Q: How does an antibody grip a site made mostly of loops, where greasy side chains mingle with exposed backbone and positively charged lysines? That is the problem posed by this phage tail protein.

The target sequence: MSNTYKTISGDMWDSIAFKALGGERYTDRLIKANLQYRETVIFPAGVVLELPAIEPEISAALPPWKEAGNE

The starting antibody Fv: VH: QVQLQQSGPELVRPGVSVKISCKGSGHGFSESNIHWVRQSHVKSLEWIGVIVTLSGLINYNQRFKGKATMTVDKSSSTAYLELARLTSEDSAIYYCSREDLETLANLAYWGQGTTLTVSS VL: DIMLTQSPLSLPVSLGDQASISCRSSQGLVDSFGNTYLEWYLQKPGQSPKLLIYKASNRFSGVPDRFSGSGSGTDFILKISRVEAEDLGVYYCFQSFDSPETFGGGTKLEIK

Predicted structure:
Amino acid sequence: MSNTYKTISGDMWDSIAFKALGGERYTDRLIKANLQYRETVIFPAGVVLELPAIEPEISAALPPWKEAGNE
Amino acid sequence: QVQLQQSGPELVRPGVSVKISCKGSGHGFSESNIHWVRQSHVKSLEWIGVIVTLSGLINYNQRFKGKATMTVDKSSSTAYLELARLTSEDSAIYYCSREDLETLANLAYWGQGTTLTVSS
Amino acid sequence: DIMLTQSPLSLPVSLGDQASISCRSSQGLVDSFGNTYLEWYLQKPGQSPKLLIYKASNRFSGVPDRFSGSGSGTDFILKISRVEAEDLGVYYCFQSFDSPETFGGGTKLEIK
Repeated sequence: MSNTYKTISGDMWDSIAFKALGGERYTDRLIKANLQYRETVIFPAGVVLELPAIEPEISAALPPWKEAGNE
Repeated sequence: QVQLQQSGPELVRPGVSVKISCKGSGHGFSESNIHWVRQSHVKSLEWIGVIVTLSGLINYNQRFKGKATMTVDKSSSTAYLELARLTSEDSAIYYCSREDLETLANLAYWGQGTTLTVSS
Repeated sequence: DIMLTQSPLSLPVSLGDQASISCRSSQGLVDSFGNTYLEWYLQKPGQSPKLLIYKASNRFSGVPDRFSGSGSGTDFILKISRVEAEDLGVYYCFQSFDSPETFGGGTKLEIK
């Protein structure tokens, strides 16, 4: 199983990062995963890109009573 | 102003190759994708493929693989379509086209067309 | 390949009539954000095709407001509210959602 995105005509790096990775801030990571295409400005339809793994921003949450030991 | 100027009509015999040019004027050629489309009396409009000038990525319609070869010369802002082993079925008008960079409308600007006649 | 089926193949009209042209896609042309990748073109006799409508419903620059596009999913319509002589020619739909990109077969708008 590959984690991939197939382009649609008119896609750009930032729009793909937004659509497929959840944010334009991931544009650099998307480019780095697909360096063979890095100079593309506007994609035609049908290009298959590899999607990098994006670590979710989930903090380790403790119940408040467990954190009371920090007093 | 984006303009696409194509080479003139071709009248050729079967079995030869022909190379059609499409010269872009105005800025933005390097950022653009150049599409080729043909129009025959029998099969109206057919998309041949697209070449991405900056990356060199080419997508051919499978129907034209082996028949068509697309290239680009960035220094002269000119795209080329070469058609090999011509038969009378290749007789058509061939167009180049590119997208509008503001709206991203796909085939927004068209060349005037190049008529190819392959007589048997 | 995505097939686009246009109907009717020929549409005779009188000047001033409303005209409707249909394009049906073999699969959906909409991405996950609601963008639709269907375009409409007019080819007048002896000329290159000209873009009329992009993303199913947006008029390209310089296109008169009597042209409107609509549709969802797989069924799309181009309407001309009052046909003028300059509107005569062949209309094509085109999809840029997947490769190979494809055209419909055309609809000829002509005078009765």

A: It needs nonpolar surfaces for the greasy patches and well-placed partners for the polar groups. Every structure and outcome here is computed, so each verdict rests on a prediction rather than an assay. Numbering is sequential along each chain; antibody residues carry VH or VL, and all others belong to the target.

Q: VH Asn106 hydrogen-bonds to Ser9, and VL Tyr37 rests against Ile8. How does binding shift with VH asparagine 106 to arginine plus VL tyrosine 37 to tryptophan?

A: It is predicted to shift downward, with no reliable pose. Both replacements add bulk and may crowd this stretch, but their effects can't be separated.

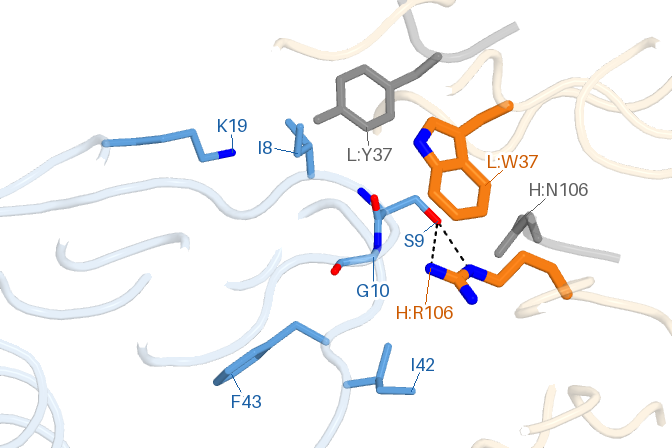
VH asparagine 106 to arginine and VL tyrosine 37 to tryptophan near Ile8 and Ser9, with old side chains gray, new ones orange and target residues blue. In every panel, a dashed line is a polar contact in that particular model; the description keeps to bonds found in a majority of the models.

Q: VH Leu101 grazes Ile42. Is the interaction likely to be reinforced by leucine 101 to aspartate?

A: No, it is likely undermined. The predicted pose is uncertain, but a charge beside greasy Ile42 is plausibly costly.

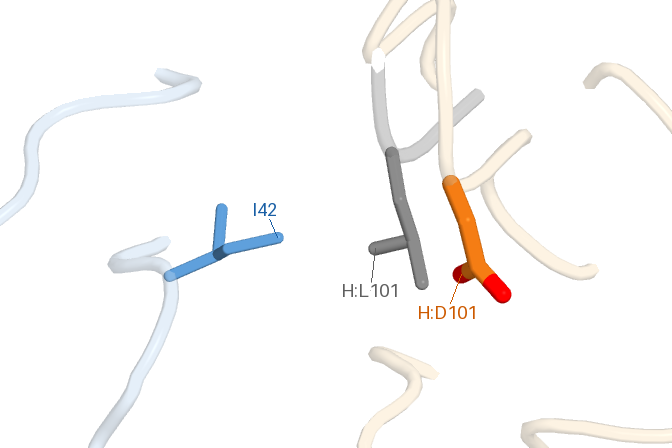
VH leucine 101 to aspartate, with Ile42.

Q: VL Tyr37 leans on Ile8, and VL Ser96 bonds backbone to backbone with Ser9. Is tyrosine 37 to asparagine with serine 96 to phenylalanine predicted to bind better?

A: No, predicted worse, without a dependable pose. Losing one ring could uncover Ile8, while adding the other could disturb the backbone bond.

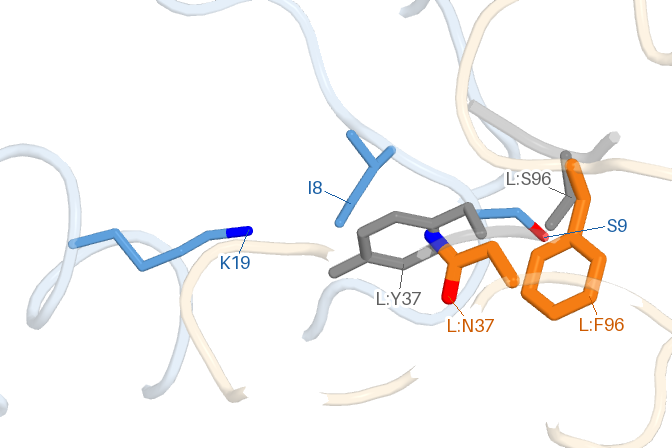
VL tyrosine 37 to asparagine and serine 96 to phenylalanine, with Ile8 and Ser9.

Q: VH Ser55 hydrogen-bonds to Thr40. How does binding shift with serine 55 to arginine?

A: Downward, in the prediction. No clear pose emerges, though a long, charged side chain may not fit where serine does.

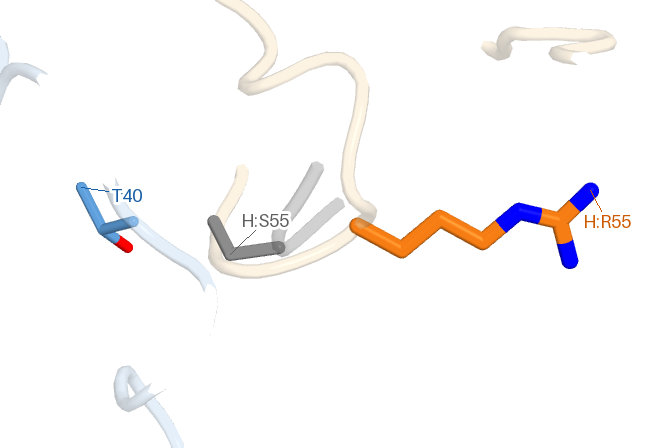
VH serine 55 to arginine, with Thr40.

Q: VL Phe33 lies against Phe18 and Lys19 on the target's helix. Is phenylalanine 33 to tryptophan likely to reinforce the interaction?

A: No, it is likely left as is. Tryptophan meets the same residues, and its larger ring apparently adds nothing.

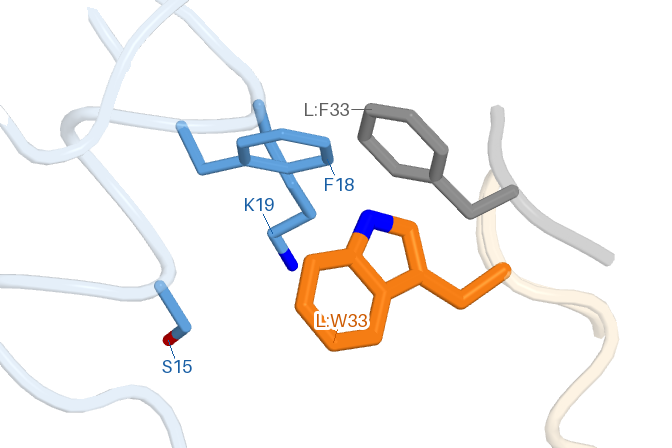
VL phenylalanine 33 to tryptophan, with Ser15, Phe18 and Lys19.

Q: At that same contact, is VL phenylalanine 33 to isoleucine predicted to be better?

A: Yes, predicted far better, and this becomes the working design. Isoleucine still meets Phe18 and Lys19, so the contacts alone don't explain the gain. A compact, branched side chain may sit against the helix more comfortably than either ring.

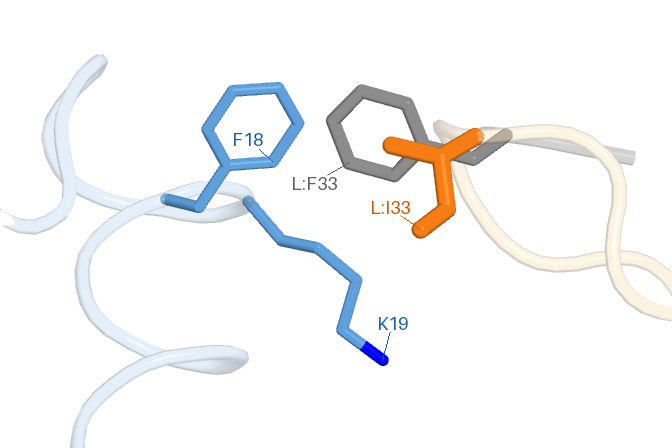
VL phenylalanine 33 to isoleucine, with Phe18 and Lys19.

Q: VH Asn33 hydrogen-bonds to the backbone of Ile42. How does binding shift with asparagine 33 to valine?

A: The predicted shift is steeply downward, and the pose is unreliable. Valine's side chain cannot hydrogen-bond, which probably leaves that backbone without a partner.

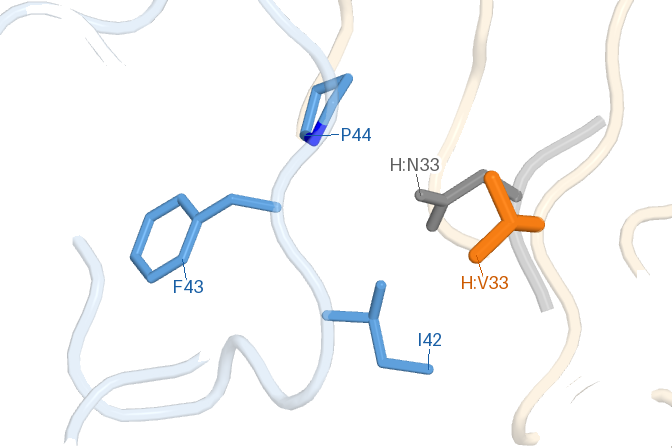
VH asparagine 33 to valine, with Ile42, Phe43 and Pro44.

Q: VL Asp98 forms a salt bridge with Lys6. Is aspartate 98 to phenylalanine likely to reinforce the interaction?

A: No, it is likely undermined severely, with no trustworthy pose. An uncharged ring cannot supply the salt bridge, the probable cause.

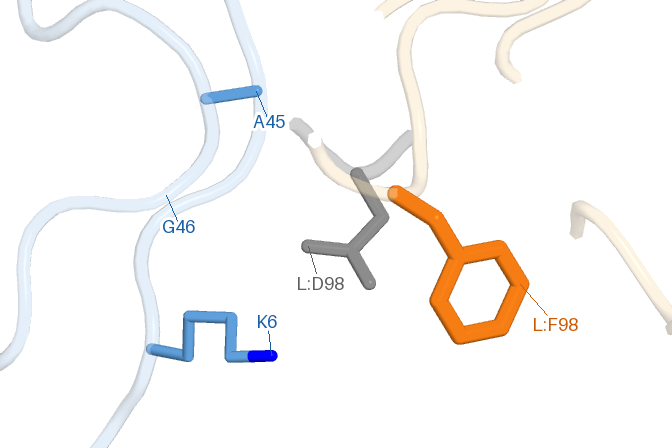
VL aspartate 98 to phenylalanine, overlaid on the working design's pose, with Lys6, Ala45 and Gly46.

Q: Next to that bridge, VL Ser99 brushes Ala45 and Gly46. Is aspartate 98 to tyrosine with serine 99 to leucine predicted to be better?

A: No, predicted far worse, and the pose is in doubt. The charge facing Lys6 is again missing, though leucine may contribute too.

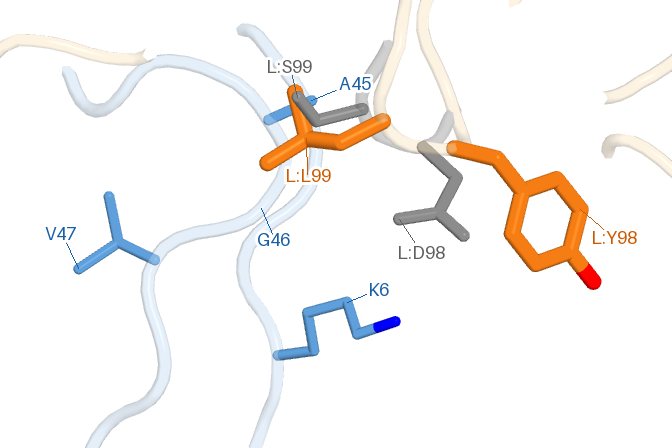
VL aspartate 98 to tyrosine and serine 99 to leucine, overlaid on the working design's pose, with Lys6, Ala45 and Gly46.

Q: VH Asn33 holds the Ile42 backbone, and VL Tyr37 touches Ile8. How does binding shift with VH asparagine 33 to aspartate plus VL tyrosine 37 to phenylalanine?

A: Sharply downward, by prediction, with no settled pose. Aspartate lacks asparagine's hydrogen-bond donor and phenylalanine lacks tyrosine's hydroxyl; either loss could matter.

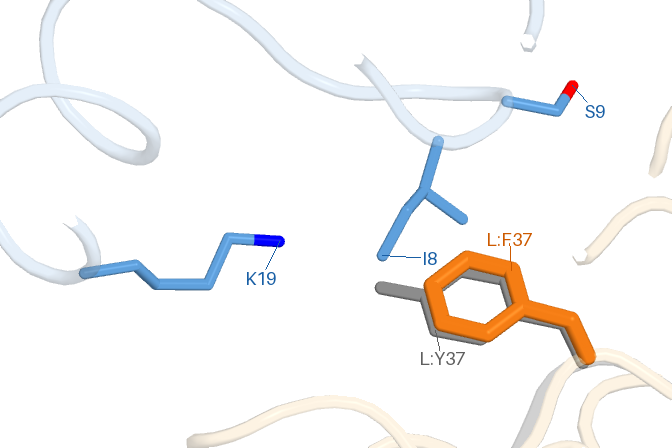
VL tyrosine 37 to phenylalanine, overlaid on the working design's pose, with Ile8, Ser9 and Lys19.

Q: VL Phe97 presses on Ile8, while VL Ser99 skims Ala45 and Gly46. Is phenylalanine 97 to methionine with serine 99 to arginine likely to reinforce the interaction?

A: No, it is likely undermined badly, and the pose is uncertain. Methionine may cover Ile8 poorly, or arginine may crowd the site and repel Lys6.

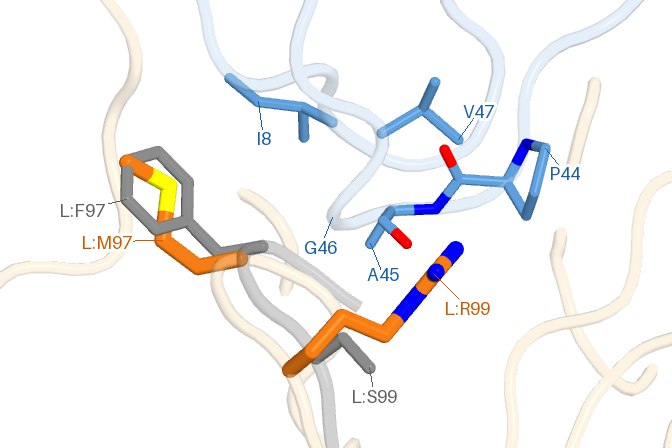
VL phenylalanine 97 to methionine and serine 99 to arginine, overlaid on the working design's pose, with Ile8, Ala45 and Gly46.

Q: VH Leu54 sits against Val41, and VL Phe97 against Ile8. Is VH leucine 54 to asparagine with VL phenylalanine 97 to tryptophan predicted to be better?

A: No, predicted worse. Asparagine trades the Val41 contact for a hydrogen bond to the Glu39 backbone, and tryptophan stays on Ile8. The trade may be poor, or the ring too large.

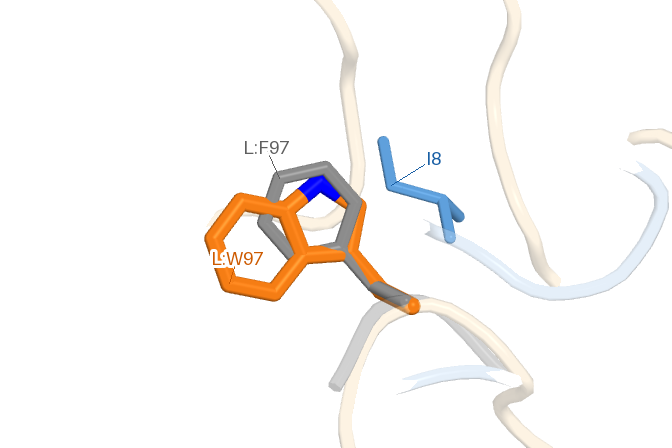
VL phenylalanine 97 to tryptophan, with Ile8.

Q: VL Ser32 just reaches Lys19. How does binding shift with serine 32 to asparagine?

A: It isn't predicted to shift, so serine stays. Asparagine lies against Lys19 and hydrogen-bonds to its backbone, and VL Tyr37 also gains a bond to Lys19. These bonds may merely replace ones made with water.

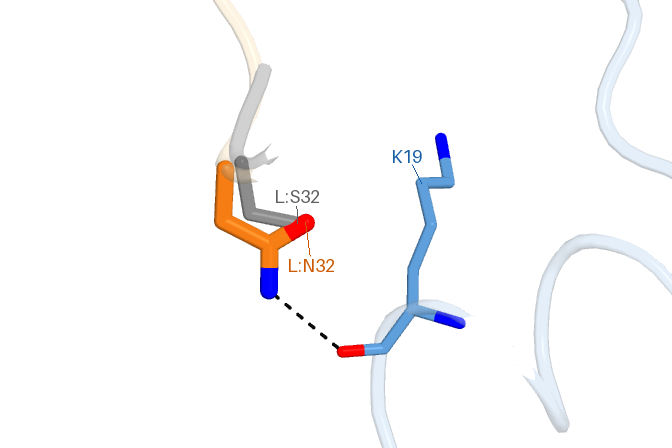
VL serine 32 to asparagine, with Lys19.

Q: In the working design, VH Ser55 only brushes Thr40, and VH Glu99 only brushes Ile42. Is serine 55 to glycine with glutamate 99 to leucine likely to reinforce the interaction?

A: Yes, it is likely reinforced, and both replacements enter the working design. Leucine settles on Ile42, glycine grazes Glu39, and VH Leu104 gains contact with Met12. Swapping charge for hydrocarbon beside Ile42 is a plausible reason, though this design alone can't assign credit.

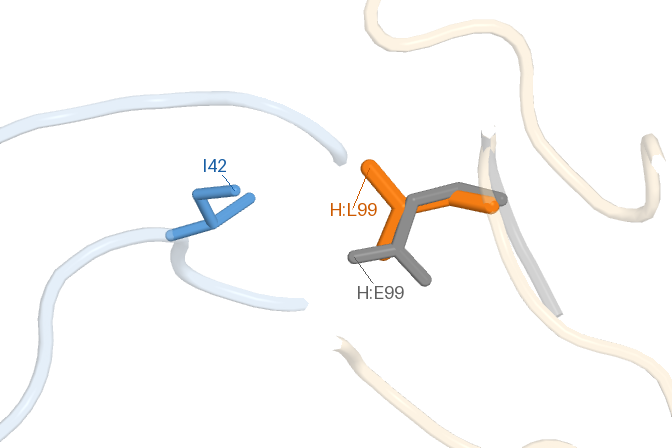
VH glutamate 99 to leucine, with Ile42.

Q: VL Phe97 still covers Ile8. Is phenylalanine 97 to tyrosine predicted to be better?

A: No, predicted comparable, so phenylalanine stays. The ring keeps its contact with Ile8, and the hydroxyl seems to add little.

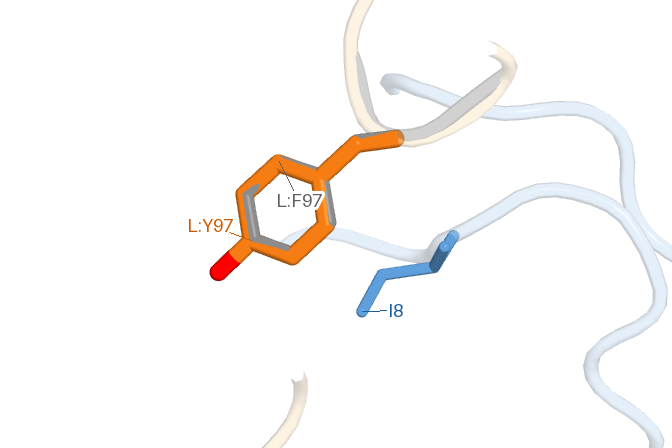
VL phenylalanine 97 to tyrosine, with Ile8.

Q: VL Asp31 makes a salt bridge with Lys19. How does binding shift with aspartate 31 to glutamate?

A: It is expected to shift downward. Glutamate keeps the bridge and also touches Ile8. Its extra length may strain the pairing or bring charge too near a greasy surface.

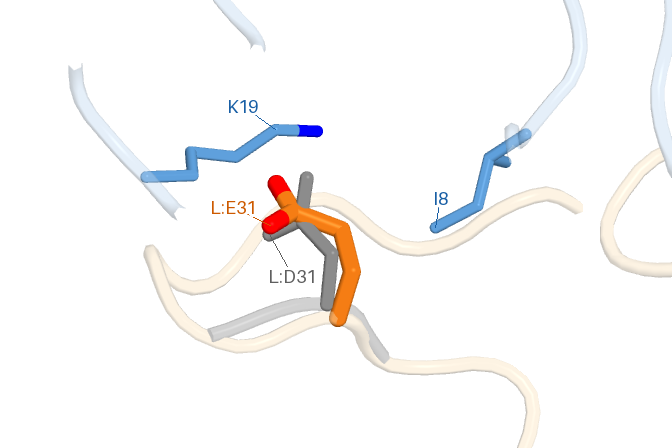
VL aspartate 31 to glutamate, with Ile8 and Lys19.

Q: VH Asn106 hydrogen-bonds to Ser9. Is asparagine 106 to alanine likely to reinforce the interaction?

A: Yes, it is likely reinforced, and alanine joins the working design. It loses the bond and hardly reaches Ser9, so no new contact explains the gain. Perhaps space is tight here, which would also fit the earlier design containing arginine.

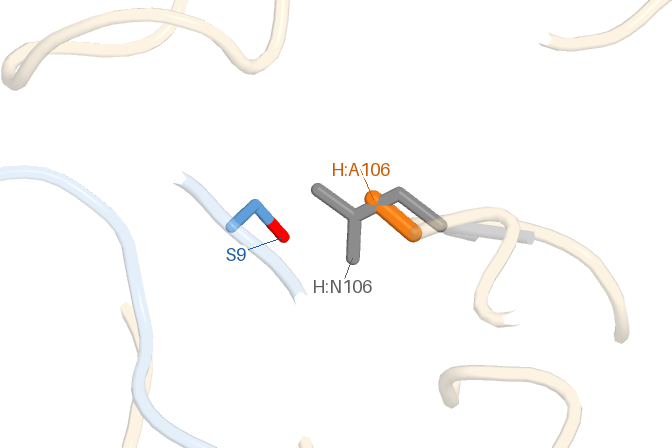
VH asparagine 106 to alanine, with Ser9.

Q: VH Gly55 grazes Glu39. Is glycine 55 to serine predicted to be better?

A: No, predicted comparable, so glycine stays. Serine touches Glu39 and Thr40 and hydrogen-bonds to the latter, while VH Leu57 loses contact with Val47. This tie suggests that VH Leu99 supplied most of the earlier paired gain.

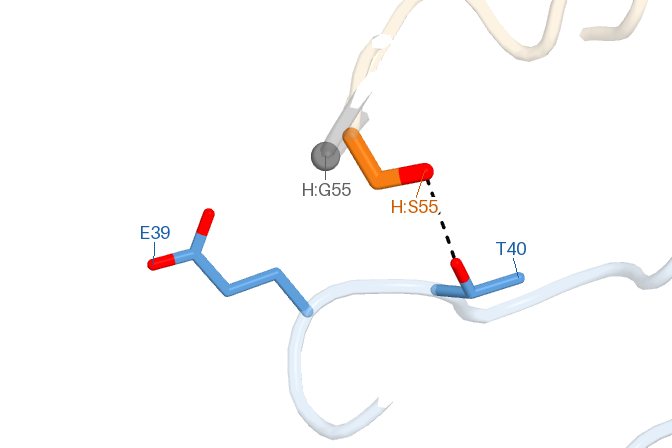
VH glycine 55 to serine, with Glu39 and Thr40.

Q: Which design comes out best overall?

A: The one with VL Ile33 and VH Gly55, Leu99 and Ala106. It is predicted to bind far better than the start, and its interface is modelled with confidence.

Its sequence: VH: QVQLQQSGPELVRPGVSVKISCKGSGHGFSESNIHWVRQSHVKSLEWIGVIVTLGGLINYNQRFKGKATMTVDKSSSTAYLELARLTSEDSAIYYCSRLDLETLAALAYWGQGTTLTVSS VL: DIMLTQSPLSLPVSLGDQASISCRSSQGLVDSIGNTYLEWYLQKPGQSPKLLIYKASNRFSGVPDRFSGSGSGTDFILKISRVEAEDLGVYYCFQSFDSPETFGGGTKLEIK

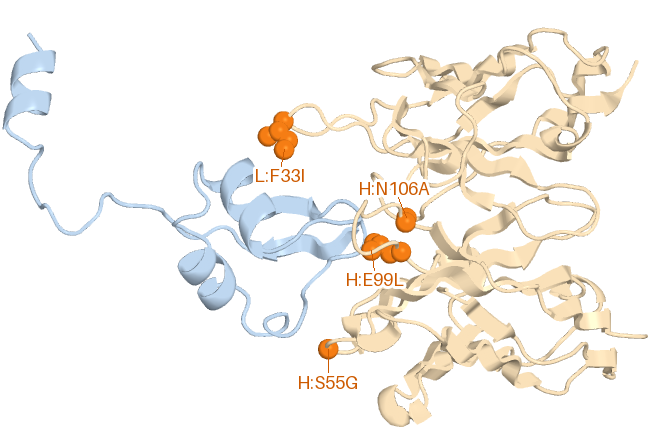
The final complex, with the target pale blue, the antibody pale orange and side chains that differ from the start as orange spheres.

Q: What does this target want from a binder?

A: The predictions favor well-fitted nonpolar side chains: VL Ile33 against Phe18 and Lys19, VH Leu99 on Ile42, and phenylalanine or tyrosine at VL 97 on Ile8. VL Tyr37 also covers Ile8, though it is never replaced alone. Further packing comes from VH Val50 and Val52 on Pro44, VH Leu54 on Val41, VH Leu57 on the target's Tyr37, Pro44 and Val47, and VH Leu104 on Gly10 and Met12.

They also favor keeping particular polar partners: VH Asn33 for the Ile42 backbone, VL Asp98 for Lys6, and the short VL Asp31 for Lys19. Hydrogen bonds from VH Asn59 to the Ala45 backbone and from the VL Ser96 backbone to Ser9 persist in the final model.

Small side chains are favored at VH 55 and 106. The predictions argue against charge beside Ile42, bulk at those small positions, and replacing the acid that faces Lys6 with a ring. An extra hydrogen bond or a larger contact does not by itself improve predicted binding.